Q: The target is nucleoside 2-deoxyribosyltransferase from Pleosporales: MDPSKPLGMTNIEKEVEDKKKQLPPWPTPVREPHKDFVHCNPPQPPQYRKFTVFTAGSIEMGDAVNWQPLMANMLNHLPITVCNPRKGSWDQSITQQAKNKLFKQQVVWELGALEQADVICFFFDTETKSPVSLLELGVWAASDKVVVCCGDAFWKSGNVHITCERYGVPCVKSFTELVPKVEEMLKEKGMELDGKGDLIEENEHVPKEKPKKKTQLEAEKKQLEEKIAQLEQRTRSRICKWMLCWPHSRRSDRVRK

The starting design is a 63-residue minibinder: MSDELKYTDEEYREFYRNVADPGGDDERLIREVLERVRNDEGEREGVDALFDIYRLQEARRRR

In silico complex, binder last:
């Protein structure tokens, strides 16, 4: 039992035969990862570096070829975090209640990692139907951080290609092409390396939760509106009417009120 | 208990059509998603989480 694995799961993922030879062989000999490279699996909180890749499709990955570990291996020369939600088998001896708790932990883990990722990469195994992975792609396609591999033999490749074209998502047809596309997107997101492969700046994670700043501003606005309403009840309502016409900071956002 | 759905069948169908099937009308795939949601609490939680994210994104876009 690998002590680094979550309780109730094995380190060994379901072996899925790559009958169509969609994946290249693992590199040999095994190289040492970059000193800052981190490969994270649920439920342990991820060790985020400044740049993070999320390998998607975890809910259905028991049936797909084992592309997520290979992607992590192919990227391990970079000073990044790879969040890999692909899990091993559940121990049949655990109760259904314990299994449900572990699954909820994984969903929370995945959502956090998706939000923090700079790149979300998808690989569609042509031998699967992957209906949940298709939903996941559609939810994240507009985020400007998705890259997709989907060969023509995937049964819904047309839907994937149309989605990618609609949202400007880079789409390649082989795993071999996917790896450099992930690296290219990391560079587009600002990853710059020196001649030794080290990040040229401090490799400190900067949390990407935007709502704190917006939520803070909305709270301040609400407080000001409450104070103005109190003043207007004491004097007159003209200030309230002026404030109700006050333009919000983002005028194109029609859902403000 | 485990059969309590967060969204109606039509809400799940519309989510799938809007998000995953922009050029198609494959009711079999939608039906497969609904069956997974009904029959496995873990998969239901995953699909519901994706649906929640989508609704939040749509609300932010309108605000």
């Amino acid at each position: 039992m690998d002590p680094s694995k979550p309780l109730g799961m094995t380190n060994i993922e379901k072996e899925v035969e790559d009958k169509k030879k969609q994946l290249p062989p693992w590199p040999t000999p095994v190289r040492e990862p970059h000193k800052d490279f981190v490969h994270c699996n649920p439920p342990q909180p991820p060790q985020y570096r400044k740049f993070t890749v999320f390998t998607a499709g975890s809910i259905e990955m028991g049936d797909a070829v084992n592309w997520q570990p290979l992607m992590a291996n192919m990227l391990n020369h970079l000073p990044i975090t790879v969040c890999n939600p692909r899990k091993g088998s559940w121990d049949q001896s655990i109760t259904q209640q314990a299994k449900n708790k572990l699954f909820k932990q994984q969903v929370v883990w995945e959502l956090g990692a998706l939000e923090q990722a700079d790149v979300i990469c998808f690989f569609f195994d042509t031998e699967t139907k992957s209906p949940v992975s298709l939903l996941e792609l559609g939810v994240w396609a507009a985020s400007d951080k998705v890259v997709v591999c989907c060969g023509d033999a995937f049964w819904k490749s047309g839907n994937v290609h149309i989605t990618c074209e609609r949202y400007g998502v880079p789409c390649v047809k082989s795993f071999t092409e996917l790896v450099p596309k992930v690296e290219e997107m990391l560079k587009e997101k600002g990853m710059e390396l020196d001649g030794k492969g080290d990040l040229i700046e401090e490799n400190e994670h900067v949390p990407k939760e935007k709502p704190k700043k917006k939520t803070q501003l909305e709270a301040e606005k609400k407080q000001l509106e409450e104070k103005i309403a109190q003043l207007e009840q004491r004097t007159r309502s003209r200030i309230c009417k002026w404030m109700l016409c006050w333009p919000h900071s983002r005028r194109s956002d029609r859902v403000r009120k | 208990m485990s059969d309590e759905l967060k969204y109606t069948d039509e809400e799940y169908r519309e989510f799938y059509r809007n998000v995953a099937d922009p050029g198609g009308d494959d009711e079999r795939l939608i039906r497969e998603v609904l069956e997974r949601v009904r029959n496995d609490e873990g998969e239901r939680e995953g699909v519901d989480a994706l649906f929640d994210i989508y609704r939040l994104q749509e609300a932010r876009r309108r605000r």

How does it sit?

A: Binder helix 1 lies against target L134, L135, G138 and V139. Helix 2 meets target P131, W155 and K156, while helix 3 runs past target K104, L111 and W140. These structures and all the effects described come from a prediction model, and real binding may differ.

Q: Binder G46, in helix 3, only grazes target V107. True or false: G46K strengthens binding.

A: True, predicted binding improves greatly. The lysine lies against target V132 and forms salt bridges with target E110 and E136, and the binder shifts. It probably supplies a charge these acidic residues can pair with, and lysine also suits a helix better than glycine. This design becomes the parent, the best so far, on which edits are made.

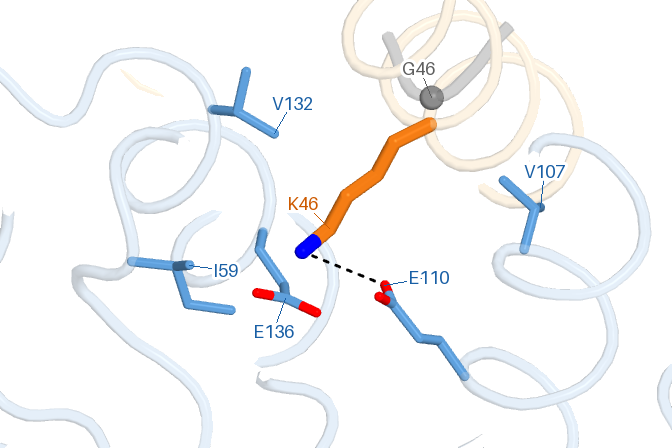
G46K beside target I59, V107, E110, V132 and E136, with the old residue gray, the new one orange and the target's residues blue. These views use one predicted model apiece and draw its polar contacts as dashes; the discussion ignores those that don't recur across predictions.

Q: Binder R36, in helix 2, pairs with target E60 and touches P131. Binder E41, in helix 3, hydrogen-bonds to target Q96 and touches F103. Could you help me understand how R36W with E41P affects recognition?

A: Predicted recognition suffers, so the parent stays. Tryptophan keeps target P131, and proline hardly reaches F103. Losing both the salt bridge and the hydrogen bond may be the cost.

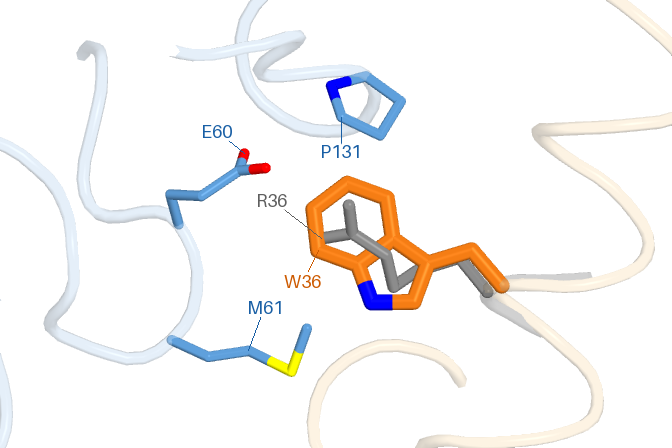
R36W near target E60, M61 and P131, with the old binder overlaid on the new pose.

Q: Binder loop residue D21 brushes target N159, and binder L29, in helix 2, rests on target W155 and K156. Describe how a design with D21T and L29W binds compared with the parent.

A: It is predicted to bind more weakly. Threonine meets target N159 and I162, while tryptophan spreads over P131, L134, L135 and W155 and hydrogen-bonds to the P131 backbone. However, binder A20 loses its backbone hydrogen bond to target N159, so the new contacts may disturb the neighbouring fit.

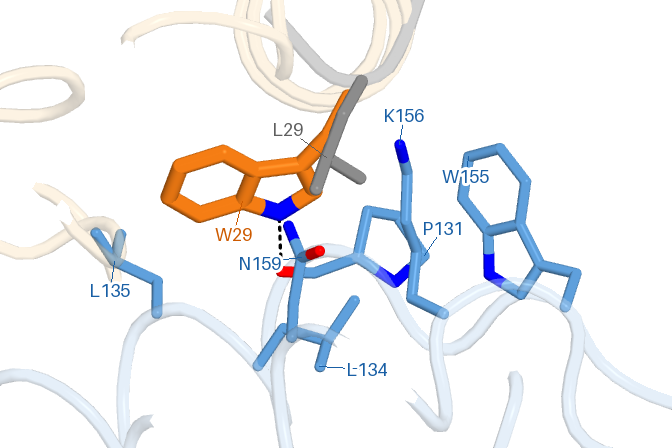
L29W among target P131, L134, L135, W155, K156 and N159.

Q: In binder helix 3, A49 skims target V107 and L111, and A59 has no lasting contact. Any binding penalty from A49Y with A59L?

A: Yes, a large predicted penalty. Tyrosine contacts target V107, L111, K214 and L217 and hydrogen-bonds to the K212 backbone, while leucine reaches target L224 and I228. The binder moves, suggesting that the added bulk displaces it from a better position.

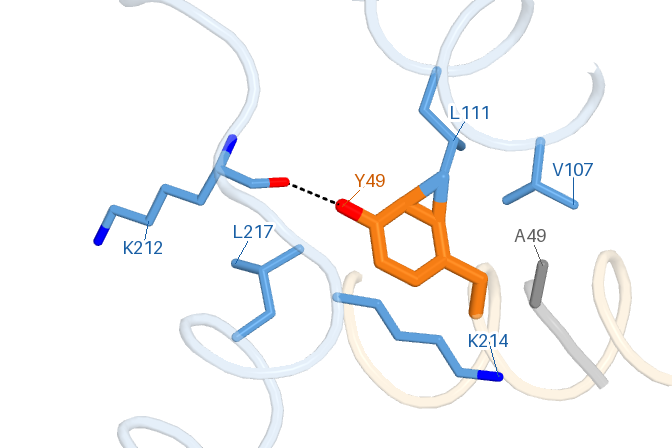
A49Y with target V107, L111, K212, K214 and L217.

Q: Binder E32, in helix 2, pairs with target K129 and touches P131 and W155. Binder L56, in helix 3, touches target L217. True or false: E32A with L56D strengthens binding.

A: False; computed binding is essentially unchanged, and the parent stays. Alanine retains target P131, and aspartate just reaches target K213. The lost contacts may matter little, or the edits may offset each other.

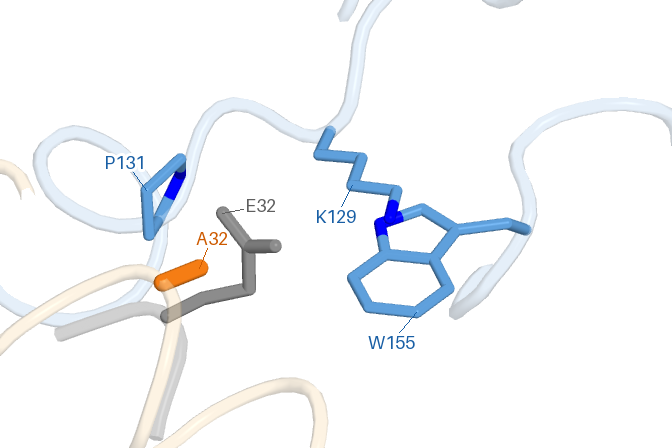
E32A beside target K129, P131 and W155.

Q: Binder E43, in helix 3, touches target V132 and lies near the like charge of target E60. I wonder what E43P does to recognition.

A: Recognition is expected to suffer. Proline contacts target M61 instead. Although the charge repulsion goes, proline lacks a backbone amide hydrogen and may unsettle the helix in this parent.

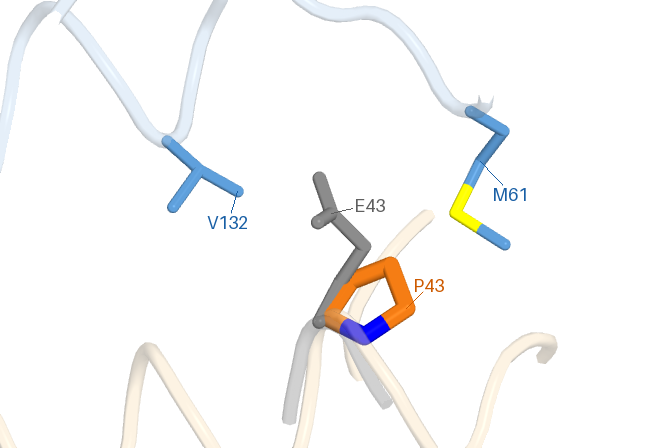
E43P with target M61 and V132.

Q: Binder E45, in helix 3, lies against target K104 and V107. How does the E45I design compare with the parent?

A: It is modelled to bind about as well and is not kept. Isoleucine holds both contacts and adds target F103 as the pose adjusts. The negative charge appears dispensable here.

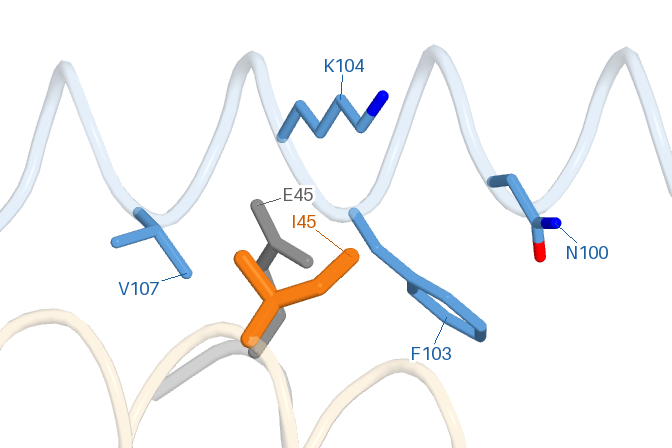
E45I near target N100, F103, K104 and V107.

Q: Binder A49 lightly touches target V107 and L111, and binder Y54, in the same helix, grazes target V139. Any penalty from A49G with Y54Q?

A: Yes, a predicted penalty. Both contacts remain marginal, and binder I53 loses its packing against target V139. Glycine may loosen the helix, though its effect cannot be separated from the loss of tyrosine.

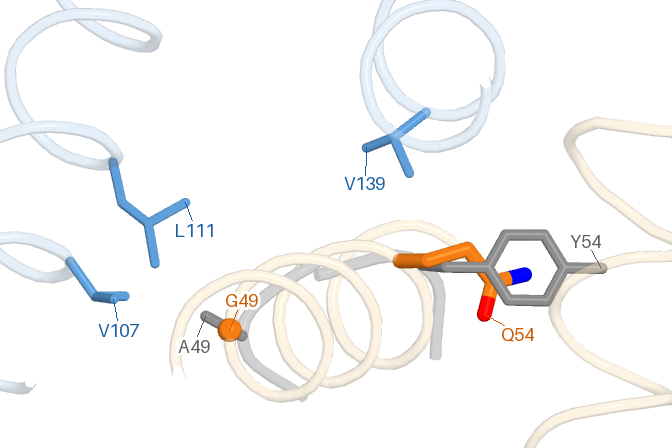
A49G and Y54Q with target V107, L111 and V139.

Q: Binder R36 contacts target E60 and P131, and binder E41 contacts target Q96 and F103. True or false: R36G with E41H strengthens binding.

A: False; predicted binding gets weaker. Glycine makes no stable contact, while histidine rests against target N100 and F103. Emptying position 36 and making helix 2 more flexible could contribute.

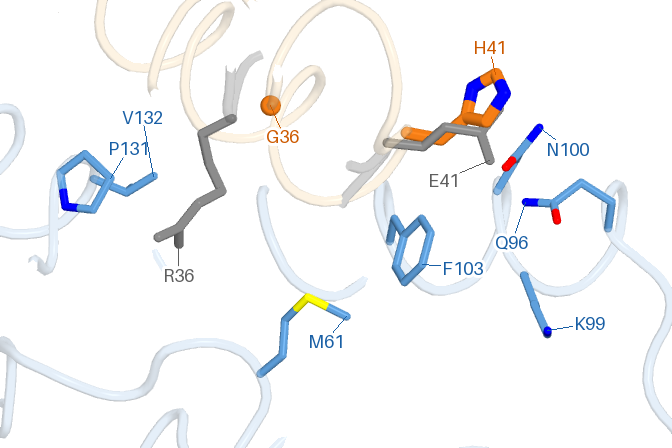
E41H and R36G with target M61, Q96, K99, N100, F103, P131 and V132.

Q: Binder A20, in helix 1, touches target L134 and L135, and its backbone bonds to N159. Binder R36 still pairs with target E60. Could you explain how A20G with R36W affects recognition?

A: Modelled recognition suffers. Glycine nearly loses both leucines, while tryptophan lies across target E60, M61 and P131 without a salt bridge. The binder shifts and gives up packing against target I162, K156 and K129, which may explain the decline.

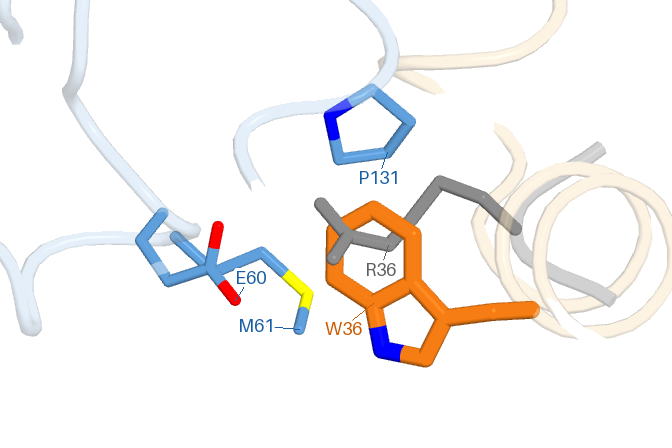
R36W beside target E60, M61 and P131, with the old binder superimposed on the new pose.

Q: Binder loop residue P22 rests on target I162, and binder E41 bonds to target Q96 beside F103. Describe binding with P22D and E41T.

A: It is predicted to be weaker than the parent's. Aspartate leaves target I162 and only brushes N159, while threonine keeps F103 alone. The loop may miss proline's rigidity and nonpolar surface.

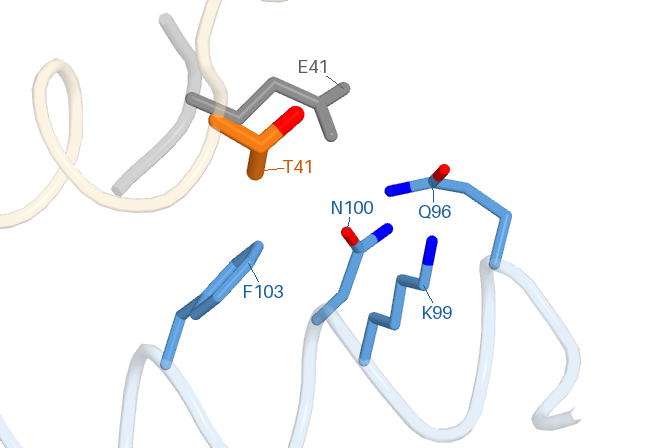
E41T near target Q96, K99, N100 and F103.

Q: Binder A49 skims target V107 and L111, and binder L56 touches target L217. Any penalty from A49F with L56E?

A: Yes, the model predicts one. Phenylalanine settles against target V107 and L111, but binder E45 loses V107, and the new glutamate only grazes target K213. The ring may crowd its neighbours, though either edit could be responsible.

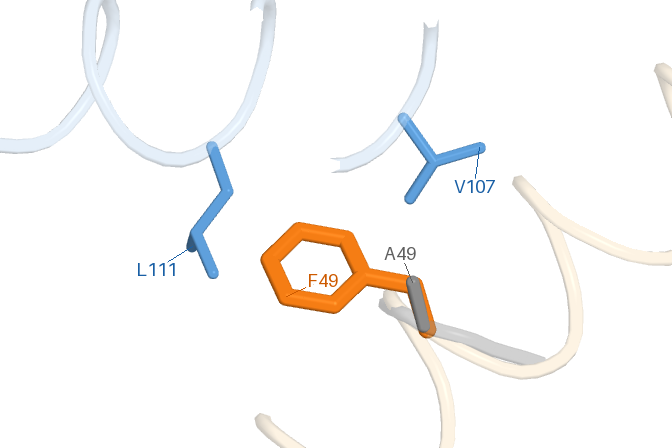
A49F beside target V107 and L111.

Q: Binder R28, in helix 2, sits near the positive charge of target K156, and binder R36 contacts target E60 and P131. True or false: R28E with R36V strengthens binding.

A: True, predicted binding improves, and both edits enter the parent. Glutamate pairs with target K156 and lies against W155, while valine lightly touches P131 and V132. Binder D26 also gains a hydrogen bond to target N159. Turning repulsion into attraction plausibly outweighs the lost E60 bridge, but neither edit is tested alone.

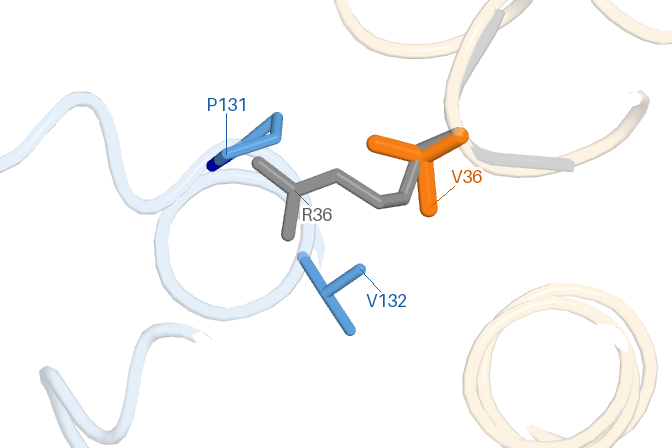
R36V near target P131 and V132, with the old binder overlaid on the new pose.

Q: Binder E41 still bonds to target Q96 and touches F103. I wonder how E41P alone affects recognition.

A: Predicted recognition looks essentially the same, so the parent stays. The pose shifts and proline rests on target F103. The Q96 hydrogen bond seems to add little in this parent.

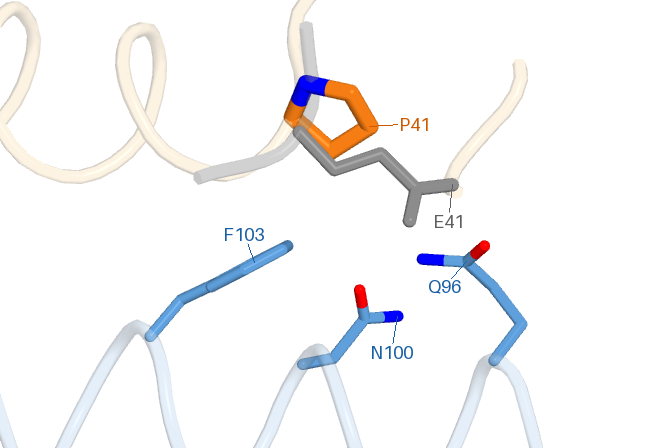
E41P with target Q96, N100 and F103.

Q: Binder L29 now sits loosely by target L134, W155, K156 and N159. Describe how the L29F design binds.

A: It is expected to bind more weakly than the parent. The ring contacts target P131, L134, L135 and W155, but binder D26 loses its bond to target N159. As in the design containing L29W, aromatic bulk may disrupt nearby polar contacts.

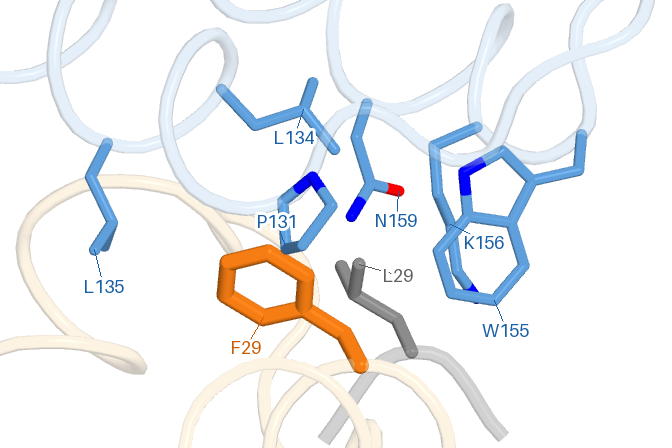
L29F among target P131, L134, L135, W155, K156 and N159.

Q: Binder E45 touches target F103, K104 and V107, and binder Q57, further along helix 3, grazes target V139. Any penalty from E45L with Q57R?

A: None predicted, and no bonus either, so neither is kept. Leucine retains target F103 and K104, while arginine bonds to the V139 backbone and touches W140. Those gains may be offset as binder position 45 loses target V107 and binder I53 loses target L111.

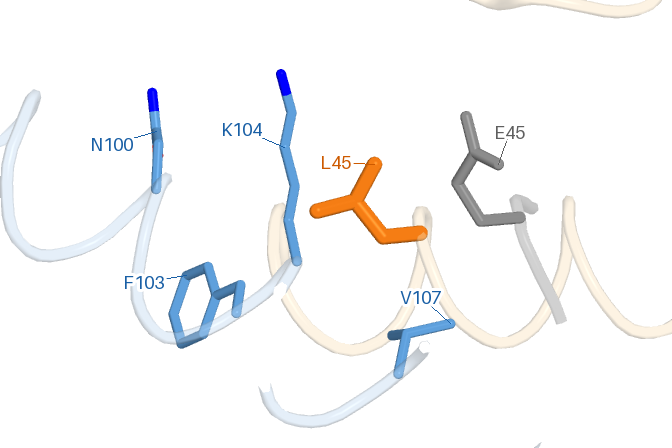
E45L near target N100, F103, K104 and V107.

Q: Binder Y16, in helix 1, rests on target L135, and binder E41 contacts target Q96 and F103. True or false: Y16V with E41P strengthens binding.

A: True, computed binding improves, making this the parent. Valine keeps target L135, and proline keeps F103. Since E41P alone is neutral on the same parent, Y16V probably makes the difference, alone or together with proline. The contacts do not show why.

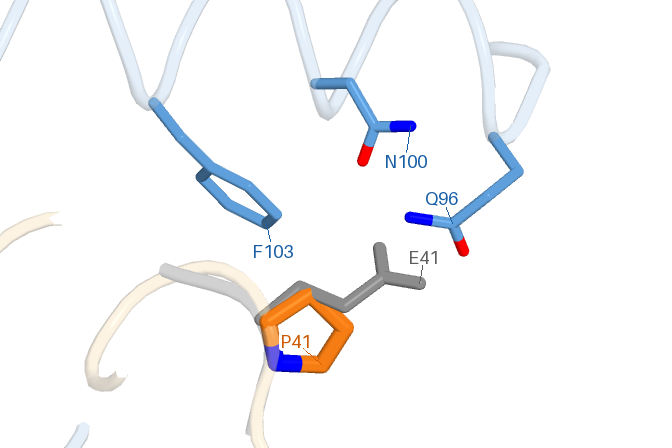
E41P beside target Q96, N100 and F103.

Q: Binder E43 touches target V132 in this parent. Can you help me understand the effect of E43P on recognition here?

A: Predicted recognition is about the same, and the edit is not kept. The binder shifts, leaving proline just within reach of target V132. Its earlier cost apparently depends on the surrounding sequence.

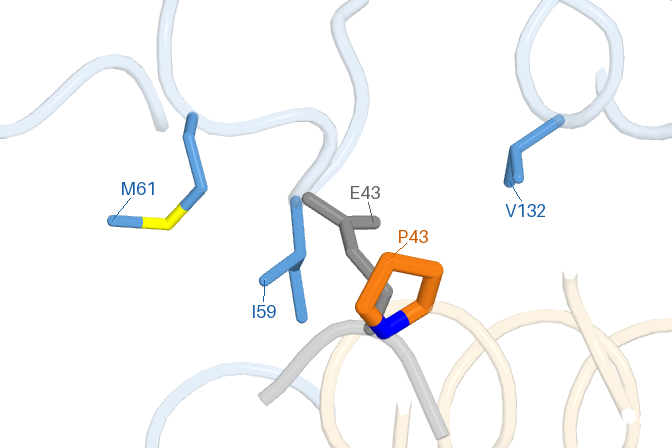
E43P with target I59, M61 and V132.

Q: Which design ranks highest overall?

A: The one carrying Y16V, R28E, R36V, E41P and G46K, which has a confidently modelled interface and is predicted to bind far better than the start: MSDELKYTDEEYREFVRNVADPGGDDEELIREVLEVVRNDPGEREKVDALFDIYRLQEARRRR

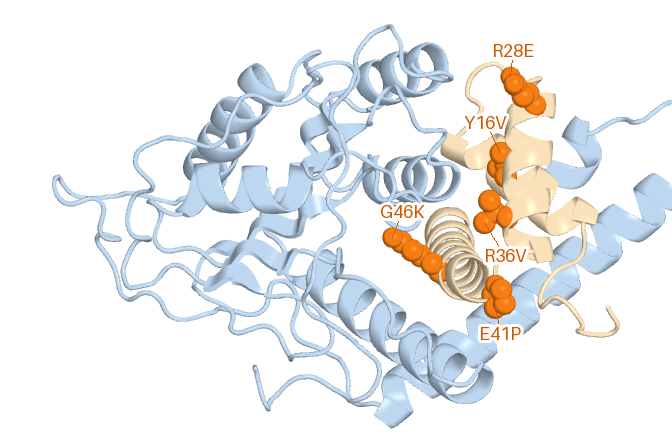
The whole final complex, with the target pale blue, the binder pale orange and side chains that differ from the start as orange spheres.

Q: What does this target want from a binder?

A: The predictions favor complementary charges around a nonpolar core. The clearest case is binder K46, pairing with target E110 and E136. Binder D26 and E28 supply acids for target K156. Nonpolar binder F15, V16, V19, V33, V47, L50 and I53 cover the patch around target L135 and V139, while a small A20 and a rigid P22 fit beside target N159.

They also favor keeping leucine at binder position 29 and alanine at 49, and they accept valine at 36, proline at 41 and acidic or aliphatic residues at 45. They argue against aromatic rings at 29, 36 or 49 and glycine at 20, 36 or 49, although most of that evidence comes from paired edits. Proline at 43 offers no gain, and extra contact from a larger side chain does not by itself improve predicted binding.